User: The surface this minibinder covers is an arginine-rich stretch of helices and loops on a bacterial HTH merR-type domain-containing protein. How does the binder sit there?

Target: MNTQYTITELAREFDVTPRAIRFYEDQGLLSPSREGSGGLRRVYSGRDRTRLKLTLRGKRLGFTLSEIRGLLDLYESPTDTVPQLNAFLATVTRHREVLERQLEDLNATLEDLAQYETQARALLEGGTRQPLRADEQADEKAAH

Starting binder: PSEAERRAGYKQLKKLFQPLVDAIEDLKFAKEQAAKAGGAEKPVKEAEAEAAREQVIEELNKVLGFLKANPEFIDLEPAKEVKAEALRDLQ

Computed backbone of the complex, before any changes:
């Protein structure tokens, strides 16, 4: 389980540049140790690999690096004050609400696709050449 | 040279070598990206690899200049290791 990683191994695994990884270190997201002659070589731990993975996930979800650092640090060392925790909770809550709205939109899209799939399958089984449009059915019902 | 002078020279050597190590890391990555790239991306990735090679040469020249002016450090293990790695990766 315990393994060590070079910067190029992490860059390859996560498809990011070594410059990006060094930048995340500068932002406090990673804390590699130093090894090799003169201590010039960065060695990343399994903890660093996990923090990089979560950093990239957080960026995809719309978190800033500062927000991601706060989340990771809170999980590992919960010494933050009540005001810091409340500010962080507000940030997390805002992001959750955005994601919940996106999920609602995705679900509506999936419902539309399911209707089209049902219509297409009915055409293949029943020989009907042209499916009914879903919006035509909705318009009839919306009348009252 | 005094013990204090050796420690100060070692610290300076480390500061010169870190940008070289970083440039070597960037070159290794850029070469891998160029090797696997295809189509329209390949010339772009090859240009990035060439720029990374030029950066390694620039940083290597800074280190070699320091070692030329301070020959007592030329045989230190960190200097030998990083210099050899740079020369290998410039291929």
């Amino acid at each position: 389980m315990n393994t060590q990683y070079t910067i190029t191994e992490l860059a390859r695994e996560f498809d990011v540049t070594p410059r990006a990884i060094r930048f995340y270190e500068d932002q406090g997201l990673l804390s590699p140790s130093r090894e090799g002659s003169g201590g010039l070589r960065r060695v990343y731990s399994g903890r660093d690999r996990t923090r990089l993975k979560l950093t990239l996930r957080g960026k995809r979800l719309g978190f800033t690096l500062s927000e991601i650092r706060g989340l990771l640090d809170l999980y590992e060392s919960p010494t933050d004050t009540v005001p810091q925790l409340n500010a962080f909770l507000a940030t997390v809550t805002r992001h959750r609400e955005v994601l919940e709205r996106q999920l609602e939109d995705l679900n509506a899209t999936l419902e539309d696709l399911a209707q089209y799939e049902t219509q297409a399958r009915a055409l293949l089984e029943g020989g009907t050449r042209q499916p009914l449009r879903a919006d035509e059915q909705a318009d009839e019902k919306a009348a009252h | 040279p005094s013990e204090a002078e050796r420690r100060a020279g070692y610290k300076q050597l480390k500061k010169l070598f870190q940008p070289l190590v970083d440039a070597i890391e960037d070159l290794k990555f850029a070469k891998e990206q160029a090797a696997k790239a295809g189509g329209a991306e390949k010339p772009v990735k090859e240009a990035e690899a060439e720029a990374a090679r030029e950066q390694v040469i620039e940083e290597l020249n800074k280190v070699l200049g320091f070692l030329k002016a301070n020959p007592e450090f030329i045989d230190l293990e960190p200097a030998k290791e990083v210099k050899a790695e740079a020369l290998r990766d410039l291929q």

Advisor: Its first helix runs from target L40, past R42 and R22, to a patch around P18 and R12. Its third helix meets the target loop at S37. The structures and all shifts in binding are predictions, not measurements. Each candidate is compared with the template, the best design so far, and mutations are always in the binder.

User: What comes of E to D at position 25 with Q to K at position 33?

Advisor: Both lie in the first helix, where E25 touches target I7 and pairs with R22 and R42, and Q33 grazes target D15. The candidate scores above the starting design and becomes the template. D25 rests against target I7 and T8 and pairs with R41, K33 forms a salt bridge with target D15, and binder V21 gains contact with target R41. Either mutation could be responsible.

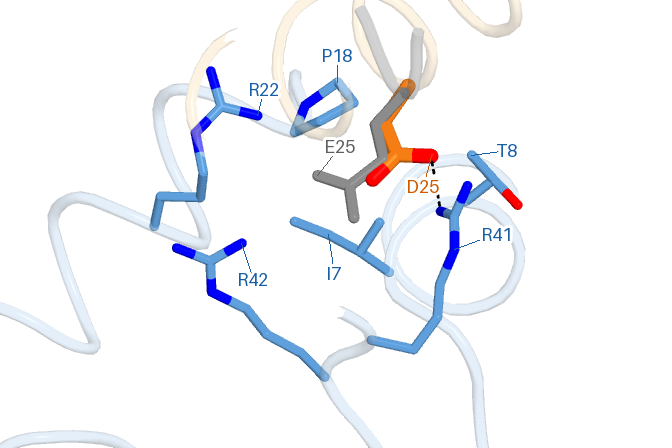
E to D at position 25, old side chain gray and new orange, with target I7, T8, R22, R41 and R42 in blue. Only one of the repeated predictions is pictured each time, with dashes for its possible hydrogen bonds; the description keeps to bonds found in a majority of the models.

User: And D to F at position 25 with E to D at position 77?

Advisor: D25 meets target I7, T8 and R41, while E77, in the third helix, touches target S37. This scores far below the template, with no reliable binding arrangement predicted. A ring may be too bulky at 25, though the effects cannot be separated.

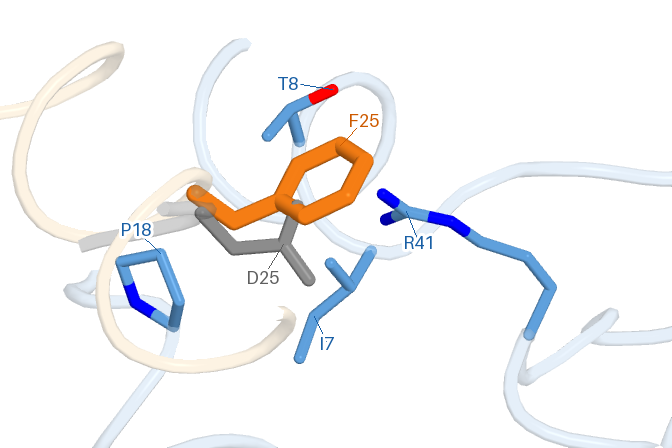
D to F at position 25, beside target I7, T8, P18 and R41.

User: What about Q to W at position 18 and D to Y at position 26?

Advisor: In the first helix, Q18 hydrogen-bonds to target R34 and the L40 backbone, and D26 pairs with target R19 and R22. Together the mutations score far below the template. The binder's placement is uncertain, but large aromatics plausibly crowd these polar sites.

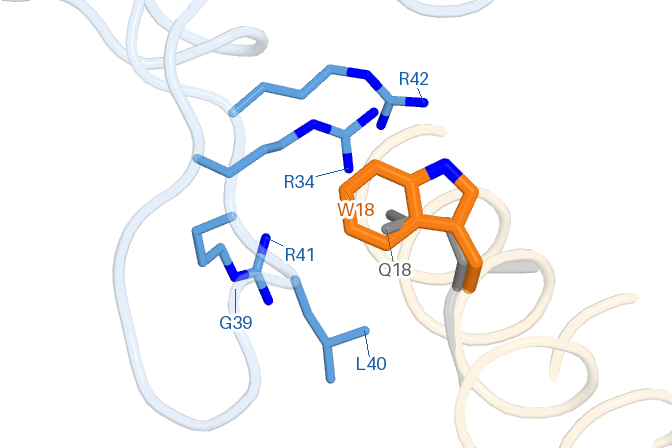
Q to W at position 18, near target R34, L40 and R42.

User: How do E to K at position 77 and L to I at position 87 fare?

Advisor: E77 touches target S37; L87, farther along the third helix, has no lasting target contact. The candidate scores far below the template and lacks a dependable modelled complex. Lysine may be repelled by this positive surface, or isoleucine may disturb the binder's fold.

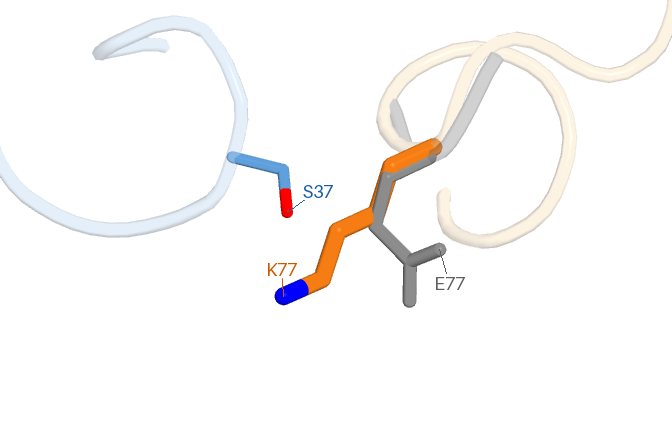
E to K at position 77, next to target S37.

User: Take V to L at position 21 with D to T at position 22.

Advisor: Midway along the first helix, V21 lies against target L40 and R41, and D22 forms salt bridges with target R22 and R42. The pair scores far below the template, with no clear docking. Lost charge pairing is a likely cause, though leucine's bulk could contribute.

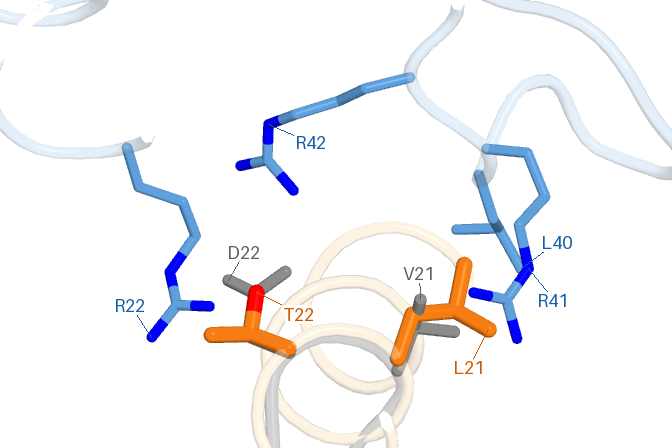
V to L at position 21 and D to T at position 22, with target R22, L40, R41 and R42.

User: What of K to M at position 14 and E to Y at position 32?

Advisor: On the first helix, K14 only brushes target G38 and L40, and E32 pairs with target R12. This candidate scores above the template and replaces it. M14 settles against target L40, while Y32 and binder F29 both lean on target R12. Methionine probably suits the nonpolar leucine, and rings can lie along an arginine, but neither mutation is tested alone.

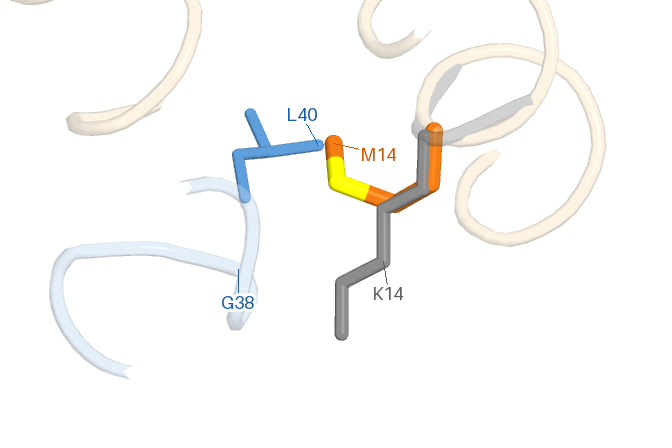
K to M at position 14, by target G38 and L40.

User: And F to S at position 17 with F to N at position 29?

Advisor: These first-helix rings cover separate sites: F17 meets target L40, and F29 spans target A11, R12, V16, T17 and P18. The result scores far below the template. S17 still reaches L40, but N29 keeps only P18, and binder D25 and E77 lose target T8 and S37, respectively. Reduced nonpolar burial is the likely cost.

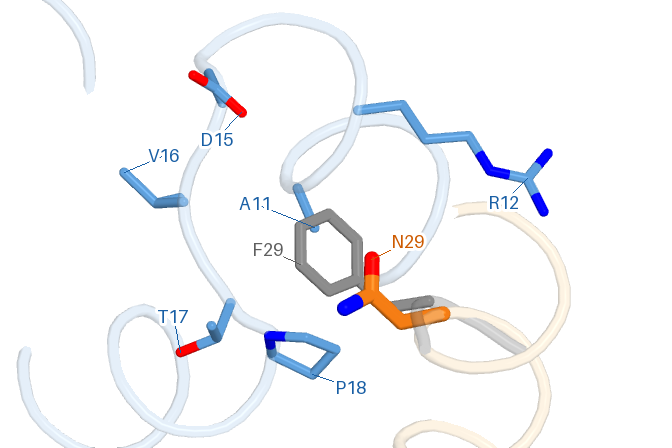
F to N at position 29, among target A11, R12, V16, T17 and P18.

User: What does D to Q at position 25 do alone?

Advisor: In this template, D25 sits against target I7 and T8. Glutamine scores far below it, and the binder cannot be placed with confidence. Losing a negative charge near the target's arginines may be why.

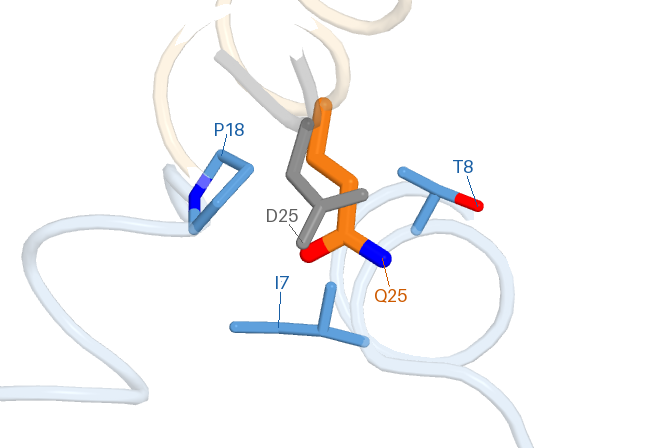
D to Q at position 25, with target I7, T8 and P18.

User: How about D to Y at position 22?

Advisor: D22 bridges target R22 and R42. With tyrosine, the design scores far below the template and yields no trustworthy complex. This position evidently matters in itself, probably because a small acid fits the arginines as a bulky neutral ring cannot.

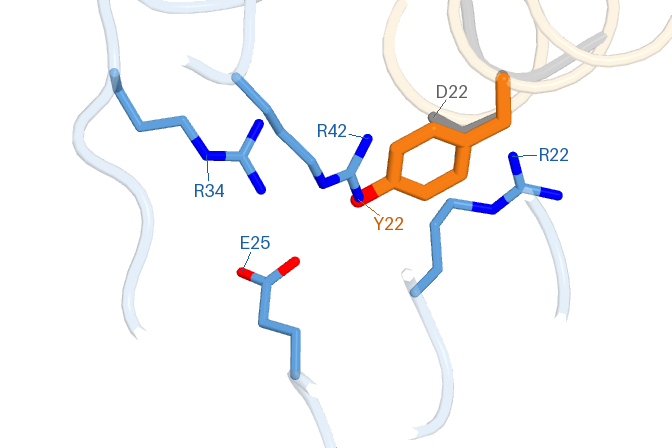
D to Y at position 22, near target R22, R34 and R42.

User: And F to L at position 17?

Advisor: F17 rests on target L40. Leucine scores above the template and is carried forward. It keeps that contact, and binder Q18 now lies against L40 too. A smaller nonpolar side chain may let the helix sit more snugly against the loop.

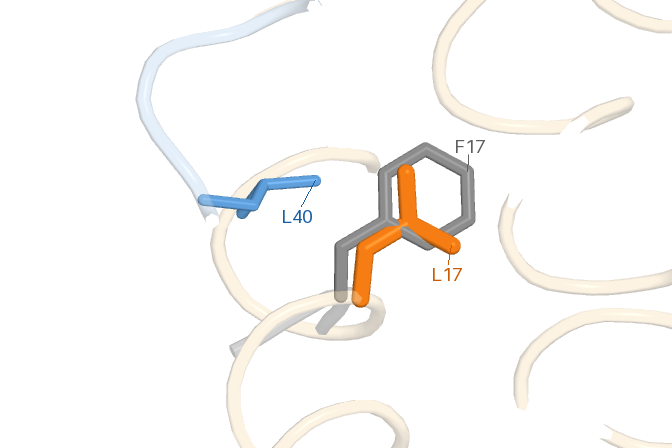
F to L at position 17, beside target L40.

User: What happens with L to Q at position 17 and D to I at position 22?

Advisor: L17 touches target L40, and D22 pairs with target R22 and R42. The candidate scores far below the template, its binding position unresolved. It puts a polar group by a leucine and a nonpolar one by arginines, and either mismatch could hurt.

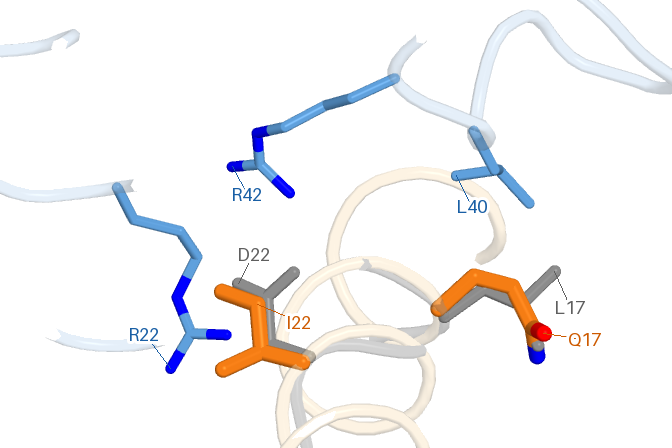
L to Q at position 17 and D to I at position 22, with target R22, L40 and R42.

User: Consider Q to A at position 18 with D to E at position 26.

Advisor: Q18 hydrogen-bonds to target R34 and the L40 backbone, while D26 pairs with target R22. This scores about level with the template, which stays. A18 merely skims L40, but E26 keeps the salt bridge, touches target P18 and R19, and hydrogen-bonds to the R19 backbone. Binder D25 also reaches P18. The gains may offset the losses.

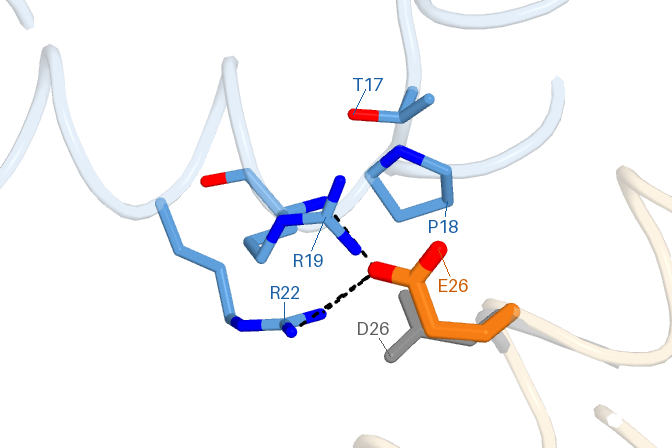
D to E at position 26, with target T17, P18, R19 and R22.

User: And Q to M at position 18 with D to P at position 26?

Advisor: Again Q18 holds target R34 and L40, and D26 holds target R22. These mutations score far below the template, with no credible fit predicted. Proline probably disrupts the first helix as well as removing a charge, though methionine's share is unknown.

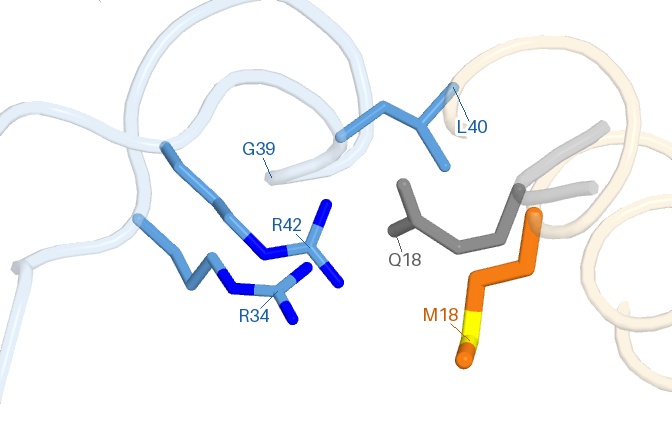
Q to M at position 18, near target R34, G39, L40 and R42.

User: What about D to F at position 26 and P to H at position 78?

Advisor: D26 pairs with target R22, and P78, in the third helix, touches target S37. The candidate scores far below the template, and how it would dock is unclear. The lost acid or added bulk at either site could explain that.

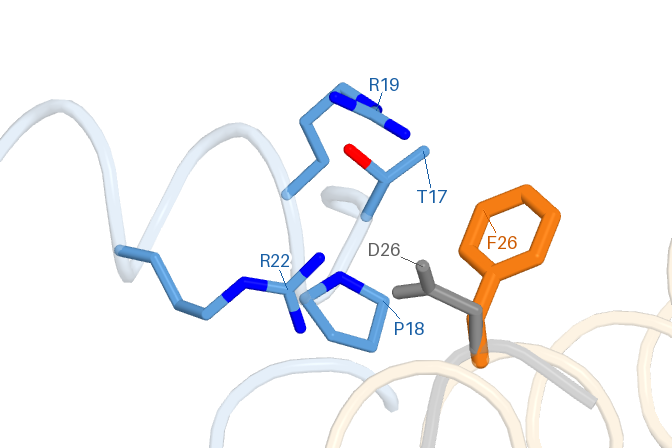
D to F at position 26, by target P18, R19 and R22.

User: How does D to E at position 25 compare?

Advisor: D25 contacts target I7 and T8. Restoring glutamate scores about the same, so the template keeps aspartate. E25 touches target I7 and pairs with R22. Since similarly sized glutamine fares much worse, charge seems to matter more here than length.

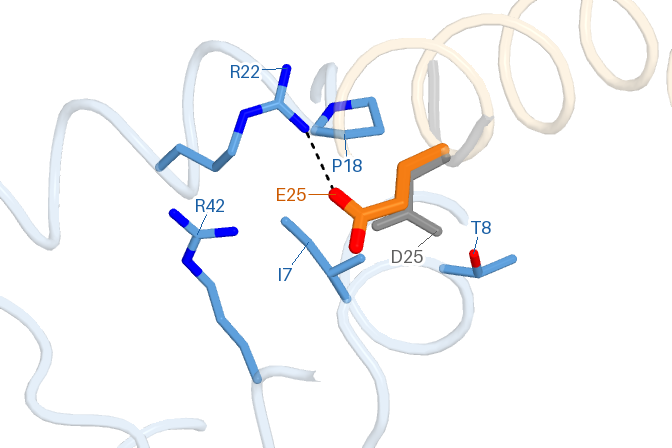
D to E at position 25, with target I7, T8, R22 and R42.

User: And D to Q at position 22 with E to A at position 77?

Advisor: D22 engages target R22 and R42, and E77 meets target S37. Removing both acids scores far below the template and leaves the complex ill-defined. That fits a need for negative charge at 22, without isolating it.

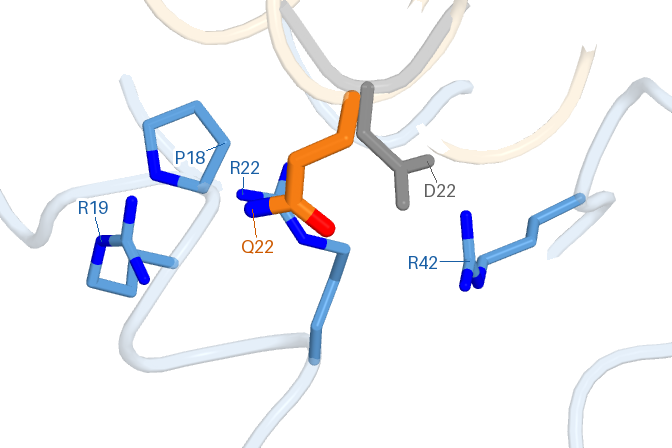
D to Q at position 22, near target R19, R22 and R42.

User: What follows from L to F at position 17 and Q to K at position 55?

Advisor: L17 lies on target L40, whereas Q55, in the second helix, makes no consistent target contact. The pair scores far below the template. F17 still touches L40, and K55 gains no partner, so the contacts do not explain the drop. The earlier comparison at 17 suggests phenylalanine accounts for some of it.

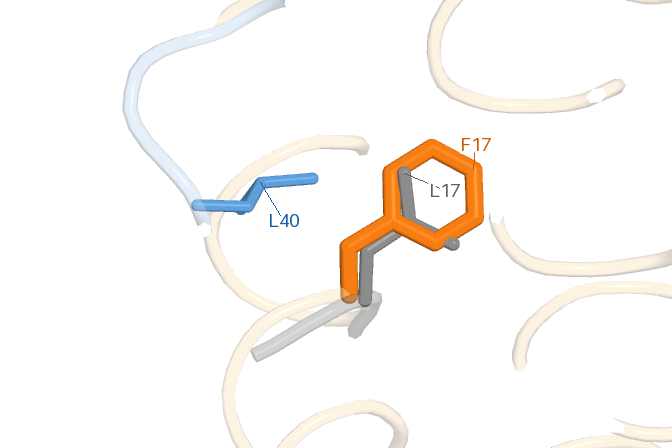
L to F at position 17, next to target L40.

User: What about K to A at position 33?

Advisor: K33 forms a salt bridge with target D15. Alanine scores roughly even with the template, which is retained. A33 has no persistent target contact, so the bridge appears dispensable, perhaps because water competes for it.

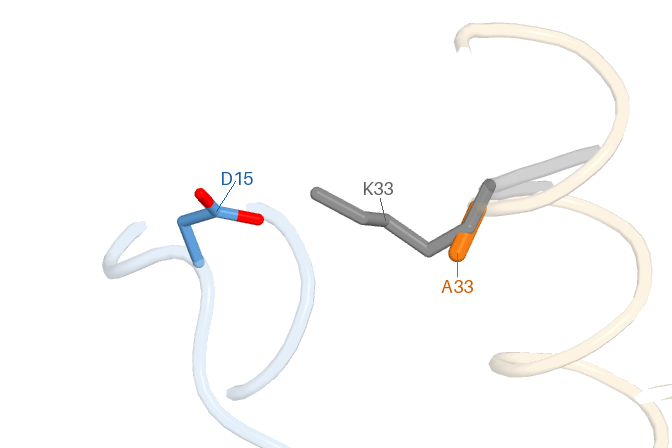
K to A at position 33, beside target D15.

User: And D to N at position 25 with E to V at position 77?

Advisor: D25 touches target I7 and T8, and E77 touches target S37. This candidate scores far below the template, with no convincing placement. Asparagine keeps aspartate's size, which again suggests charge matters, although valine also removes an acid and suits helices poorly.

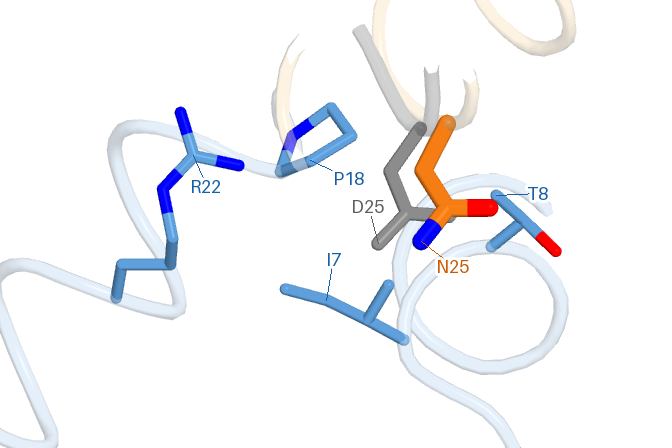
D to N at position 25, with target I7, T8, P18 and R22.

User: Which design is best overall?

Advisor: It is this one: PSEAERRAGYKQLMKLLQPLVDAIDDLKFAKYKAAKAGGAEKPVKEAEAEAAREQVIEELNKVLGFLKANPEFIDLEPAKEVKAEALRDLQ

It differs from the start by M14, L17, D25, Y32 and K33, scores far above it, and has a confidently predicted interface.

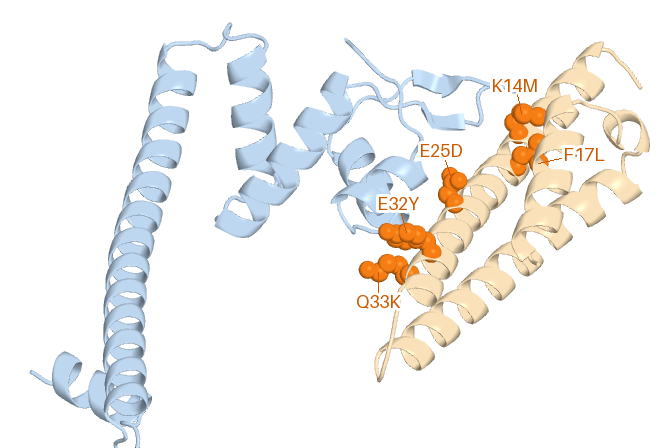
The final complex, target pale blue and binder pale orange, with side chains that differ from the start as orange spheres.

User: So what does this target want from a binder?

Advisor: The predictions favor a helix with an acidic middle and nonpolar contacts on either side. In the middle, they favor aspartate at binder position 22, facing target R22 and R42, and either acid at 25 and probably 26. On one side, binder M14, L17 and V21 cover target L40, with leucine preferred to phenylalanine at 17. On the other, binder F29 covers the target patch from A11 to P18, and Y32 lies on R12, though neither ring is tested alone.

Binder K33 looks optional, and Q18 can give way to alanine, at least alongside E26. The third helix meets target S37, and every candidate altering binder E77 scores far lower, but always with another mutation present. The predictions argue against neutral or aromatic replacements for the central acids, proline within the first helix, and polar residues at 17 or 29.